The target was a DUF309 domain-containing protein from unclassified Chloroflexota.

Target sequence: MSGSGRTPPRTVRQGGRLKAYRPIGEVERRAAFAAAVAAYERGDAFLAHELLEPAWMGTADEAERDLYQGLIKLAAAEVHAVRGNATGVGKNLRGALQRLERADRGGFHGGLDLPALCGAIAARLAGLEAGDEWASRPLAKPILPGR

Starting nanobody, numbered sequentially along the chain: QVQLVESGGGLVQAGGSLRLSCAASGRTISSYTMGWFRQAQGKEREFVATIFWGGGATYYTNSVKGRFTISRDDATNTVYLQMNSLKPEDTAIYYCAAVERRIYGRPVSEDGWDYWGQGTQVTVSS

In silico complex, binder last:
Amino acid sequence: MSGSGRTPPRTVRQGGRLKAYRPIGEVERRAAFAAAVAAYERGDAFLAHELLEPAWMGTADEAERDLYQGLIKLAAAEVHAVRGNATGVGKNLRGALQRLERADRGGFHGGLDLPALCGAIAARLAGLEAGDEWASRPLAKPILPGR
Amino acid sequence: QVQLVESGGGLVQAGGSLRLSCAASGRTISSYTMGWFRQAQGKEREFVATIFWGGGATYYTNSVKGRFTISRDDATNTVYLQMNSLKPEDTAIYYCAAVERRIYGRPVSEDGWDYWGQGTQVTVSS
């Protein structure tokens, strides 16, 4: 019965791998979020994605988690667009839309205008469905609208 | 649930303009994506335009881009379709449609919409 007397470290699953769950406080989560928003709007979608991962892993609130995961997927869509992967753009935009809509319903917006953001994502998805070239290309001005 | 009533159709000469209205009742449309479809005699209903549930983002079928403008007024629970530079090919019954926050985003397909109006006739004479 060795080792059974202590609680094992918490883990979360990401991309089929187990990762150590490391909660961070609200102040640190807000700072990571603000930095990620700024990185995304500078066109550094990869950095935005990386900054949001600890915020996502560090929160138990469902709406807050949906906000972070939605923005992670939105940033991933831009990474795919830079790499010329239109299928990856569409998959990630659909996932982003689902998560951000849930965050909005749950009342966690992080200072963003989530309805406006979701509308922009949906318009881009309609363009992808129609085969419009602009919809699969990187955004010239990535903007996260504020409230 | 949501009831949609179109108005503003009629007979207009080619090159003219017409403004369609879609009055919604039962629920406020602020969380709804709204759209317009049309059906010409003997043809399938086709997508015209949509305005998404937030932020005023829109999408149009290619044949109406630059001529038609969809808009919404959430305070009056009404959606509009301004139709300029009308052509005989625009002759159709125009339908207003609604869906609440369509997560899976298929606005060009009529099966992506839950609520429909009865339609209003637009006839464009040459």
């Amino acid at each position: 019965m060795s080792g059974s007397g202590r609680t094992p470290p918490r883990t979360v699953r990401q991309g089929g791998r187990l990762k150590a769950y490391r909660p961070i406080g609200e102040v640190e989560r807000r700072a990571a979020f603000a930095a990620a928003v700024a990185a995304y709007e500078r066109g550094d979608a990869f950095l935005a994605h990386e900054l949001l991962e600890p915020a996502w892993m560090g929160t138990a609130d469902e709406a807050e988690r949906d906000l972070y995961q939605g923005l992670i997927k939105l940033a991933a869509a831009e990474v795919h667009a830079v790499r010329g992967n239109a299928t990856g753009v569409g998959k990630n935009l659909r996932g982003a839309l689902q998560r951000l809509e849930r965050a909005d319903r749950g009342g966690f917006h992080g200072g963003l205008d989530l309805p406006a953001l979701c509308g922009a994502i949906a318009a881009r998805l309609a363009g992808l469905e129609a085969g419009d070239e602009w919809a699969s290309r990187p955004l010239a001005k990535p903007i996260l609208p504020g409230r | 649930q949501v009831q949609l009533v179109e108005s503003g159709g009629g007979l207009v000469q080619a090159g003219g303009s017409l403004r369609l209205s879609c009055a919604a009742s039962g629920r406020t449309i602020s969380s709804y994506t709204m759209g317009w479809f049309r059906q010409a005699q003997g043809k399938e209903r086709e997508f015209v335009a949509t305005i998404f549930w937030g932020g005023g983002a829109t999408y149009y079928t290619n044949s109406v881009k630059g001529r038609f403008t969809i808009s919404r007024d959430d305070a009056t629970n009404t959606v509009y379709l301004q139709m300029n530079s009308l052509k005989p090919e625009d002759t159709a019954i125009y339908y207003c449609a609604a869906v609440e926050r369509r997560i899976y985003g298929r606005p060009v397909s009529e099966d992506g919409w839950d609520y429909w109006g009865q339609g209003t006739q637009v006839t464009v004479s040459s």

All structures and binding effects were computed, not measured.

We began with Gly54Phe+Tyr59Phe, both in the binder's CDR2. Gly54 had only grazed the target's Pro115, Ala116 and Gly119, while Tyr59 lay against Ala126 and Gly127 and hydrogen-bonded to Asp132. Predicted affinity turned out essentially unchanged, so the starting sequence remained our working design. Phe54 reached the target's Leu97, Cys118, Gly119 and Ala122. Phe59 kept its packing and added Ala130, but had no hydroxyl for Asp132. Gains and losses may have cancelled, though the pair could not tell us.

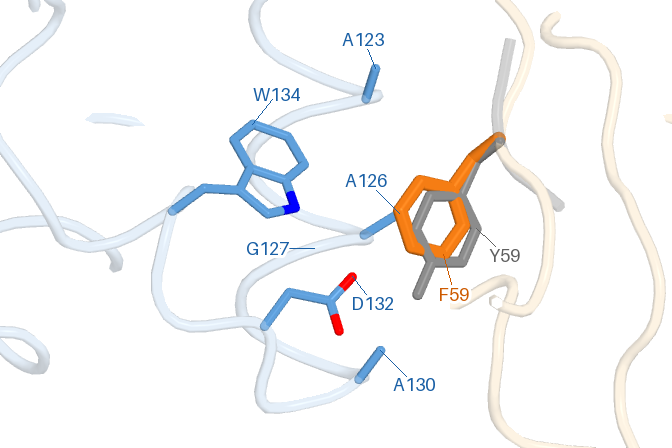
Tyr59Phe near the target's Ala126, Gly127, Ala130 and Asp132, with the old side chain gray, the new one orange and target residues blue. Here and below, any dashes link polar atoms that lie close in one sampled model; the text goes by what most predictions agree on, which may be fewer bonds.

Tyr59Ile then changed that same tyrosine alone. This binder was predicted to engage the target far less tightly than the working design, and it could not be placed with any confidence. Phenylalanine had kept a flat ring over the target's small Ala126 and Gly127, and a short, branched isoleucine probably could not cover that surface.

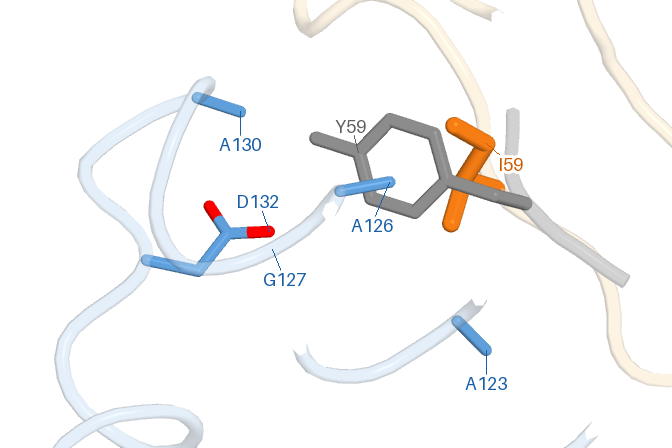
Tyr59Ile with the target's Ala126, Gly127 and Asp132.

Over in CDR3, Arg106Gly removed a side chain that only brushed the target's Glu129. The mutant's predicted binding paralleled the working design's, and we left it behind. Gly106 was just as marginal a contact, while the binder's Arg102 picked up the target's Leu97, Gln98 and Glu101. At this stage the arginine at 106 seemed to contribute little.

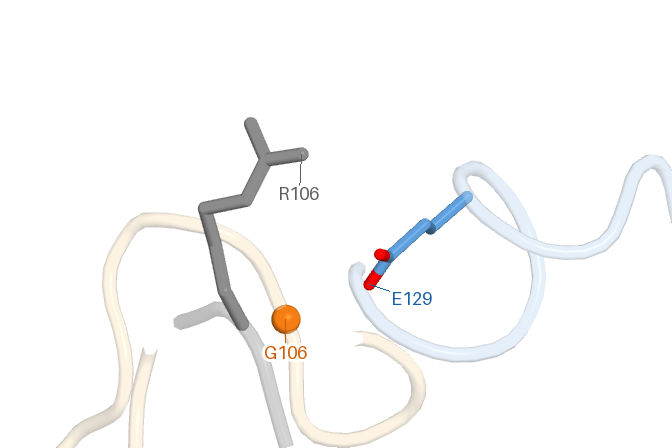
Arg106Gly beside the target's Glu129.

Ile103Leu reshaped a CDR3 side chain that rested on the target's Gln98. For this binder, the mutation was computed to be about neutral, and Ile103 stayed. The leucine lay against the target's Leu97 and Cys118 instead, apparently trading one patch of packing for a comparable one.

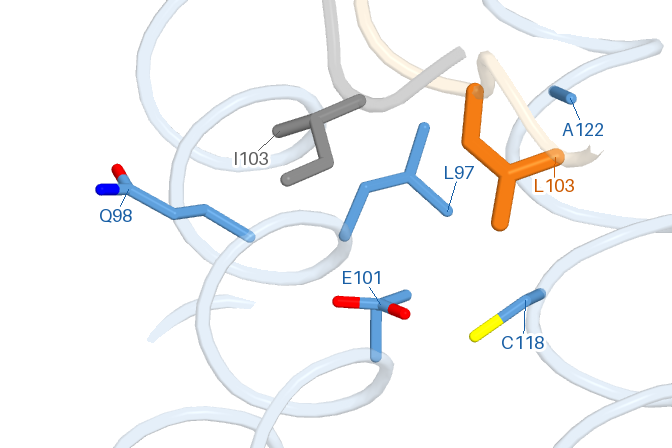
Ile103Leu with the target's Leu97, Gln98 and Cys118.

Next came Pro107Tyr, at a CDR3 proline that sat on the target's Ala126. Predicted affinity turned out much higher, and this mutant became the working design. Tyr107 covered both Ala122 and Ala126 on the target, and the binder's backbone at 107 and 108 now hydrogen-bonded to Glu129. Remember that proline has no amide hydrogen and restricts the backbone. Replacing it plausibly let the loop settle against Glu129, while the ring spread over the helix's alanines.

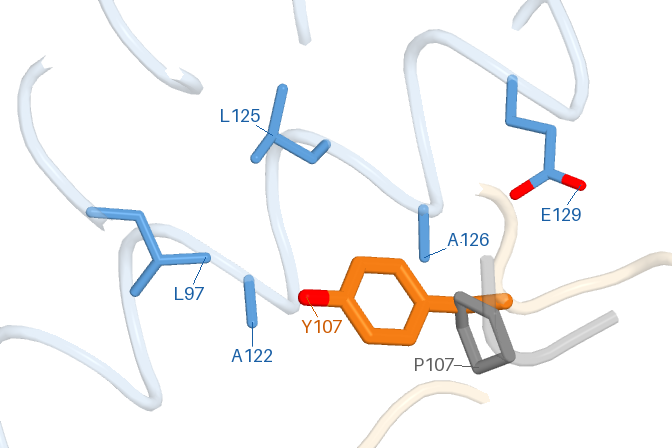
Pro107Tyr with the target's Ala122, Ala126 and Glu129.

On that background we tried Arg106Gly+Tyr107Phe. The binder's Arg106 now leaned on the target's Glu129, next to the Tyr107 contacts we just saw. The double mutant was predicted to bind far less tightly than the working design and was dropped. Phe107 kept the tyrosine's packing and backbone bond, and Gly106 made its own backbone bond to Glu129, but the binder's pose shifted. Those contacts did not explain so large a loss.

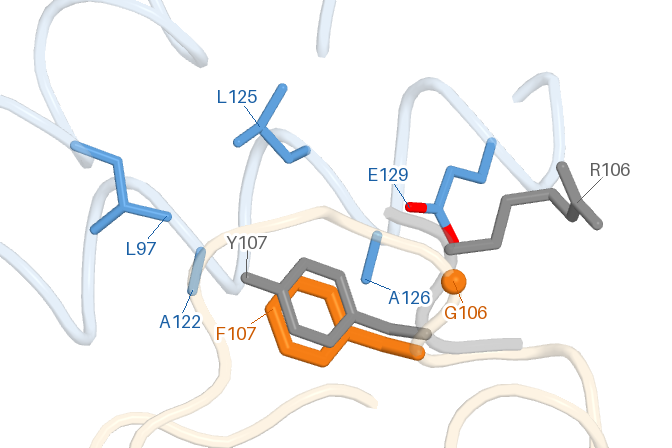
Arg106Gly+Tyr107Phe with the target's Ala122, Ala126 and Glu129.

Arg106Gly by itself took away the same packing on the target's Glu129 while leaving Tyr107 in place. Its predicted binding underperformed the working design's, though less severely than the double mutant's, which hinted that Tyr107Phe had carried its own cost. Gly106 again offered only a backbone hydrogen bond. So a mutation that had been harmless earlier now hurt, probably because the arginine had since acquired a real contact.

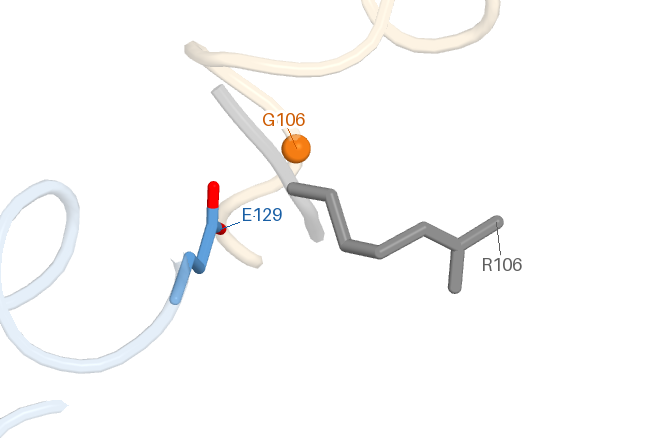
Arg106Gly next to the target's Glu129.

Trp113Tyr changed a CDR3 residue that had no lasting contact with the target. The mutation was predicted to be binding-neutral and was not kept. The tyrosine stayed out of the interface too, so presumably the target had little to notice.

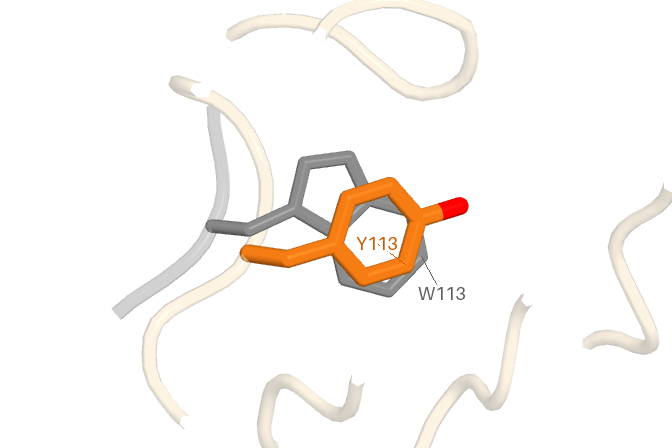
Trp113Tyr, with no target residue close enough to be drawn.

With Val108Thr we came to a CDR3 valine that packed against the target's Glu129 and bonded to it through the backbone. Modelled affinity turned out lower, and the valine stayed. Thr108 kept the backbone bond but replaced the packing with another hydrogen bond to Glu129. Threonine is about the size of valine, so this spot seemed to value a nonpolar surface over a hydroxyl, which must give up water to make its bond.

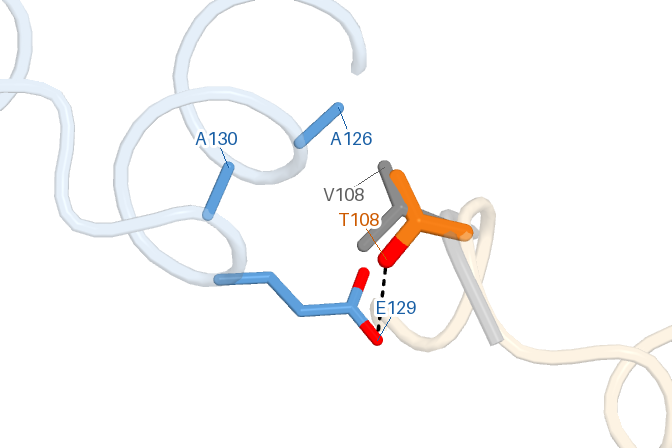
Val108Thr with the target's Ala126, Glu129 and Ala130.

Arg102Ile+Tyr104Leu altered two more CDR3 residues. Arg102 had no consistent partner, and Tyr104 only skimmed the target's Arg94. This binder was expected to engage the target about as tightly as the working design, which we retained. Neither new side chain found a stable contact, so added hydrophobicity apparently bought nothing without a surface to rest on.

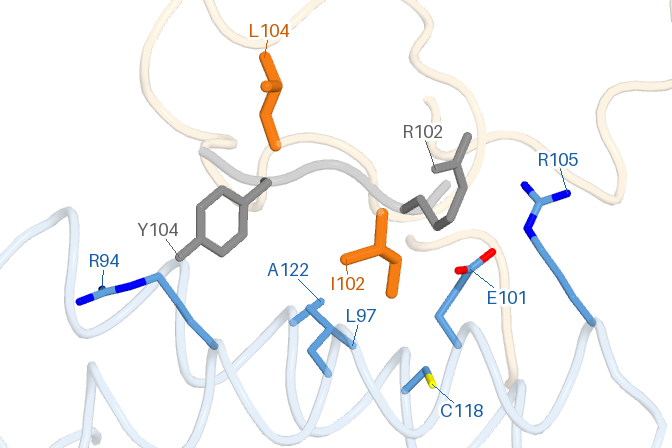
Arg102Ile+Tyr104Leu with the target's Arg94, Leu97, Glu101 and Arg105.

Back in CDR2, Phe52Asn replaced a ring that lay across the target's Ala122 and Ala123. The mutant's predicted binding fell far short of the working design's. Asn52 left both alanines and touched Gly119 instead. Their methyl groups offer an amide nothing to hydrogen-bond with, and a small polar residue likely left this nonpolar patch uncovered.

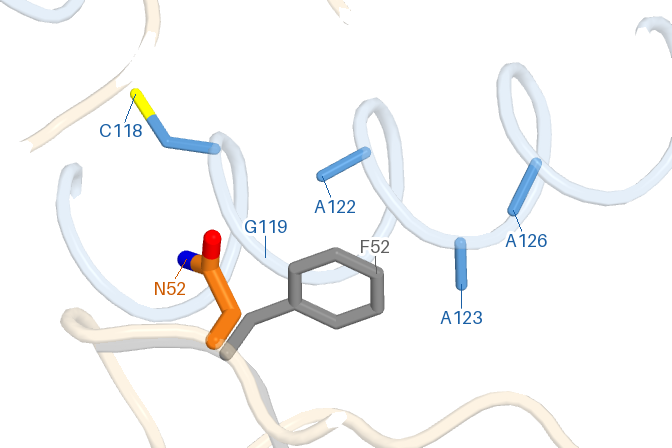
Phe52Asn with the target's Gly119, Ala122 and Ala123.

Trp53Lys+Tyr59Met exchanged two CDR2 aromatics at once. Trp53 had packed against the target's Glu101, Pro115 and Cys118. Tyr59 by now spanned Ala126, Gly127, Ala130 and Trp134, and still bonded to Asp132. Together, the mutations were predicted to hinder binding severely, and no reliable pose emerged. Flexible chains were probably poor substitutes for broad rings. Since losing the ring at 59 had been very costly before, we could not judge the lysine separately.

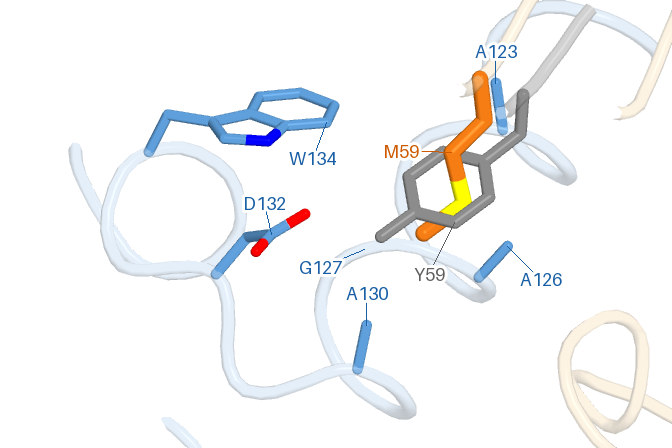
Tyr59Met with the target's Ala126, Gly127, Ala130, Asp132 and Trp134.

Gly54Glu put a charge on the CDR2 position that hovered near the target's Pro115, Ala116 and Gly119. Predicted affinity turned out lower, so it was not adopted. Glu54 held no contact with the target. That patch has no positive side chain, and a carboxylate would presumably be costly to bury there.

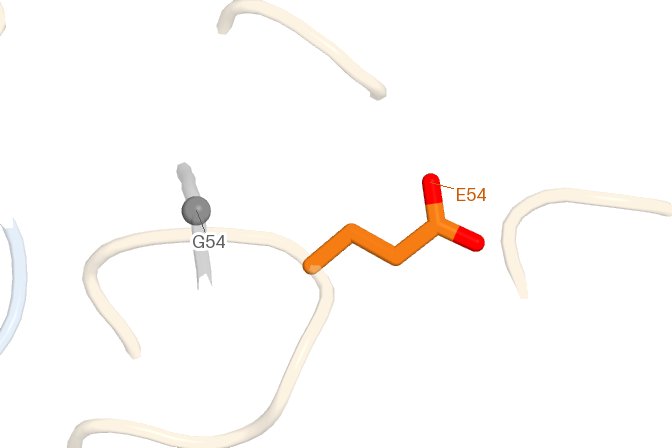
Gly54Glu, with the old binder laid onto the new pose and no target residue close enough to be drawn.

Gly54Thr+Val99Arg changed that same glycine along with a CDR3 valine that had no regular contact with the target. This binder was predicted to engage more tightly, and it became the working design. Thr54 hydrogen-bonded to the backbone of the target's Pro115 and packed on Cys118, while Arg99 stayed out of contact. Elsewhere, the binder's Ile103 gained Arg94 and Val108 gained Ala130, although Trp53 lost Cys118 and Tyr107 lost Ala122. A small, uncharged hydrogen-bond donor looked well suited to position 54, but neither mutation was tested alone, so the credit belonged to the pair.

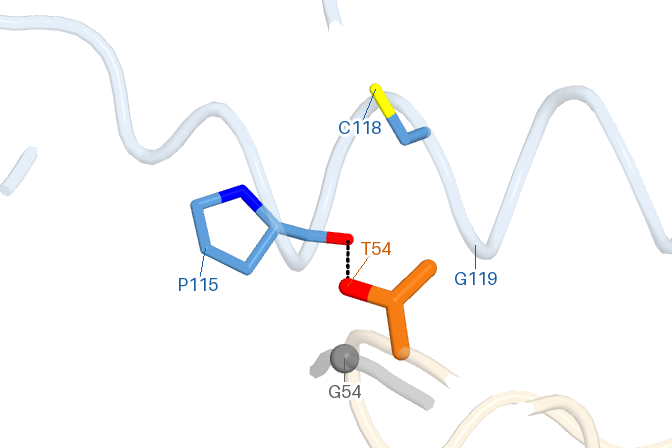
Gly54Thr with the target's Pro115, Cys118 and Gly119.

Val108Leu lengthened a side chain that now touched the target's Ala126, Glu129 and Ala130. The mutant's predicted binding outperformed the working design's, and we carried it forward. Leu108 had the same partners and the same backbone bond to Glu129, so the extra carbon may simply have filled the space better. There were more distant changes as well. The binder's Arg102 formed a salt bridge with the target's Glu101 and replaced the binder's Arg101 near the like-charged Arg105, while Ser109 lost a backbone bond to Glu129.

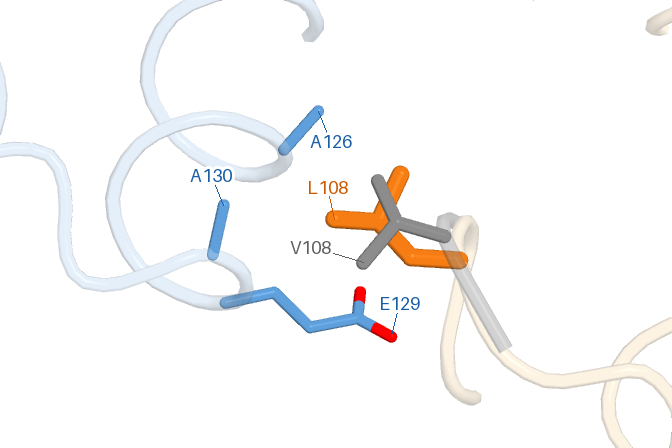
Val108Leu with the target's Ala126, Glu129 and Ala130.

Leu108Ile kept the size of that side chain but moved its branch. For this binder, the mutation was predicted to hinder binding, so leucine stayed. Ile108 held on to the target's Glu129 and Ala130 but lost Ala126, and the distant changes reversed, including the Arg102 salt bridge. Like valine, isoleucine branches next to the backbone, which suggested that leucine's advantage lay in its shape.

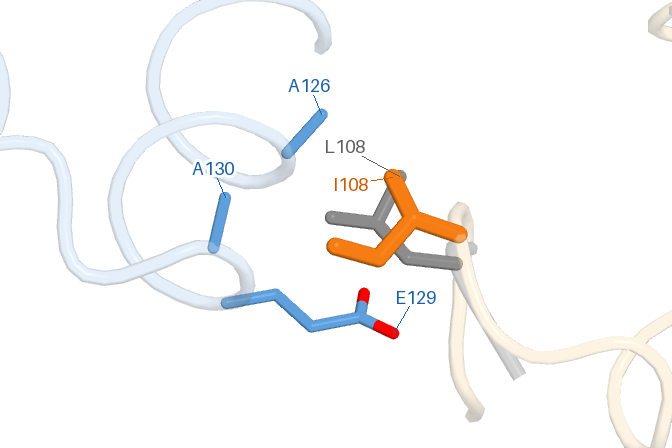
Leu108Ile with the target's Ala126, Glu129 and Ala130.

Phe52Leu returned to the CDR2 ring on the target's Ala122 and Ala123. Computed affinity turned out lower, and we kept the phenylalanine. Leu52 reached only Ala122. CDR3 contacts also rearranged, with the binder's Ile103 losing the target's Arg94 and Leu97. The penalty was milder than asparagine's had been on an earlier background, consistent with a site that needs both nonpolar character and a ring's breadth.

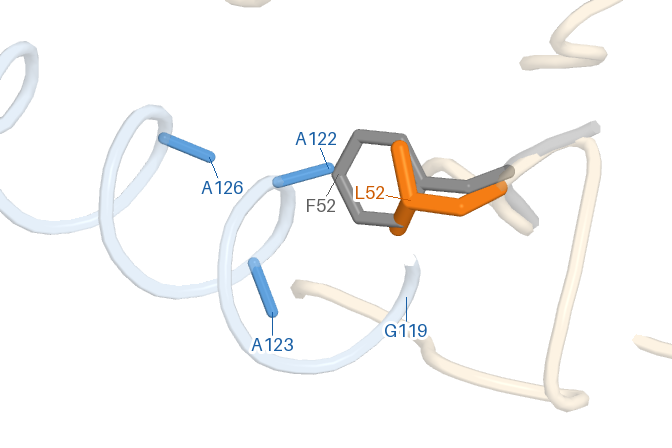
Phe52Leu with the target's Ala122 and Ala123.

Asp111Ser removed a CDR3 charge that had no persistent partner on the target. This binder was predicted to engage about as tightly as the working design and did not replace it. Ser111 made no lasting contact either, as you might expect away from the interface.

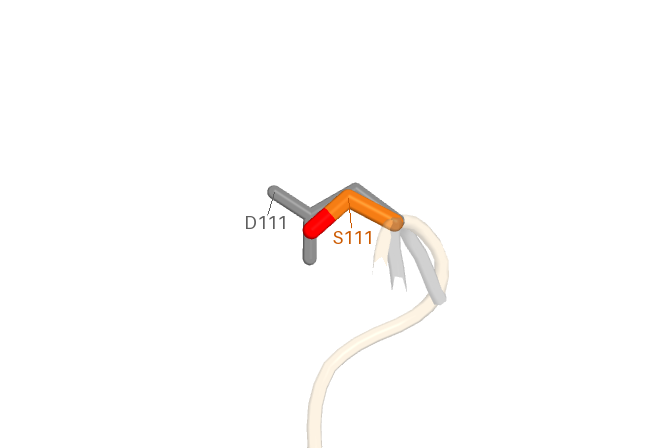
Asp111Ser, with no target residue close enough to be drawn.

That left Gly54Thr+Val99Arg+Pro107Tyr+Val108Leu as the best design overall, with a confidently modelled interface and far better predicted binding than the start.

Its sequence was: QVQLVESGGGLVQAGGSLRLSCAASGRTISSYTMGWFRQAQGKEREFVATIFWTGGATYYTNSVKGRFTISRDDATNTVYLQMNSLKPEDTAIYYCAARERRIYGRYLSEDGWDYWGQGTQVTVSS

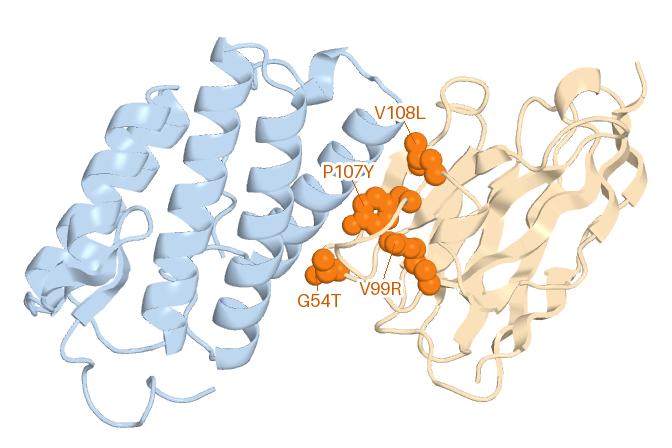
The whole final complex, with the target pale blue, the binder pale orange and side chains that differ from the start as orange spheres.

So what did this target want? Above all, the predictions favored broad, largely nonpolar side chains over the small residues of its helix from Gly119 to Ala130. On the binder, that meant Phe52 across Ala122 and Ala123, and Tyr59 over Ala126, Gly127 and Ala130, with its hydroxyl at Asp132. It also meant Tyr107 on Leu125 and Ala126, and Leu108 on Ala126, Glu129 and Ala130. The backbone at 107 and 108 bonded to Glu129, and Arg106 added packing and a salt bridge there.

Around that core, the binder's Trp53 met the target's Leu97, Glu101 and Ala122, although it was never varied alone. Position 103 took either isoleucine or leucine near the target's Leu97 and Gln98. Threonine at 54, by the target's Pro115, was favored in company with Arg99.

The predictions argued against giving up the rings at 52 and 59, and against glutamate at 54, proline at 107, and a polar or beta-branched residue at 108. Once Tyr107 was in place, they also disfavored glycine at 106. The changes tried at 102, 104, 111 and 113 made little predicted difference.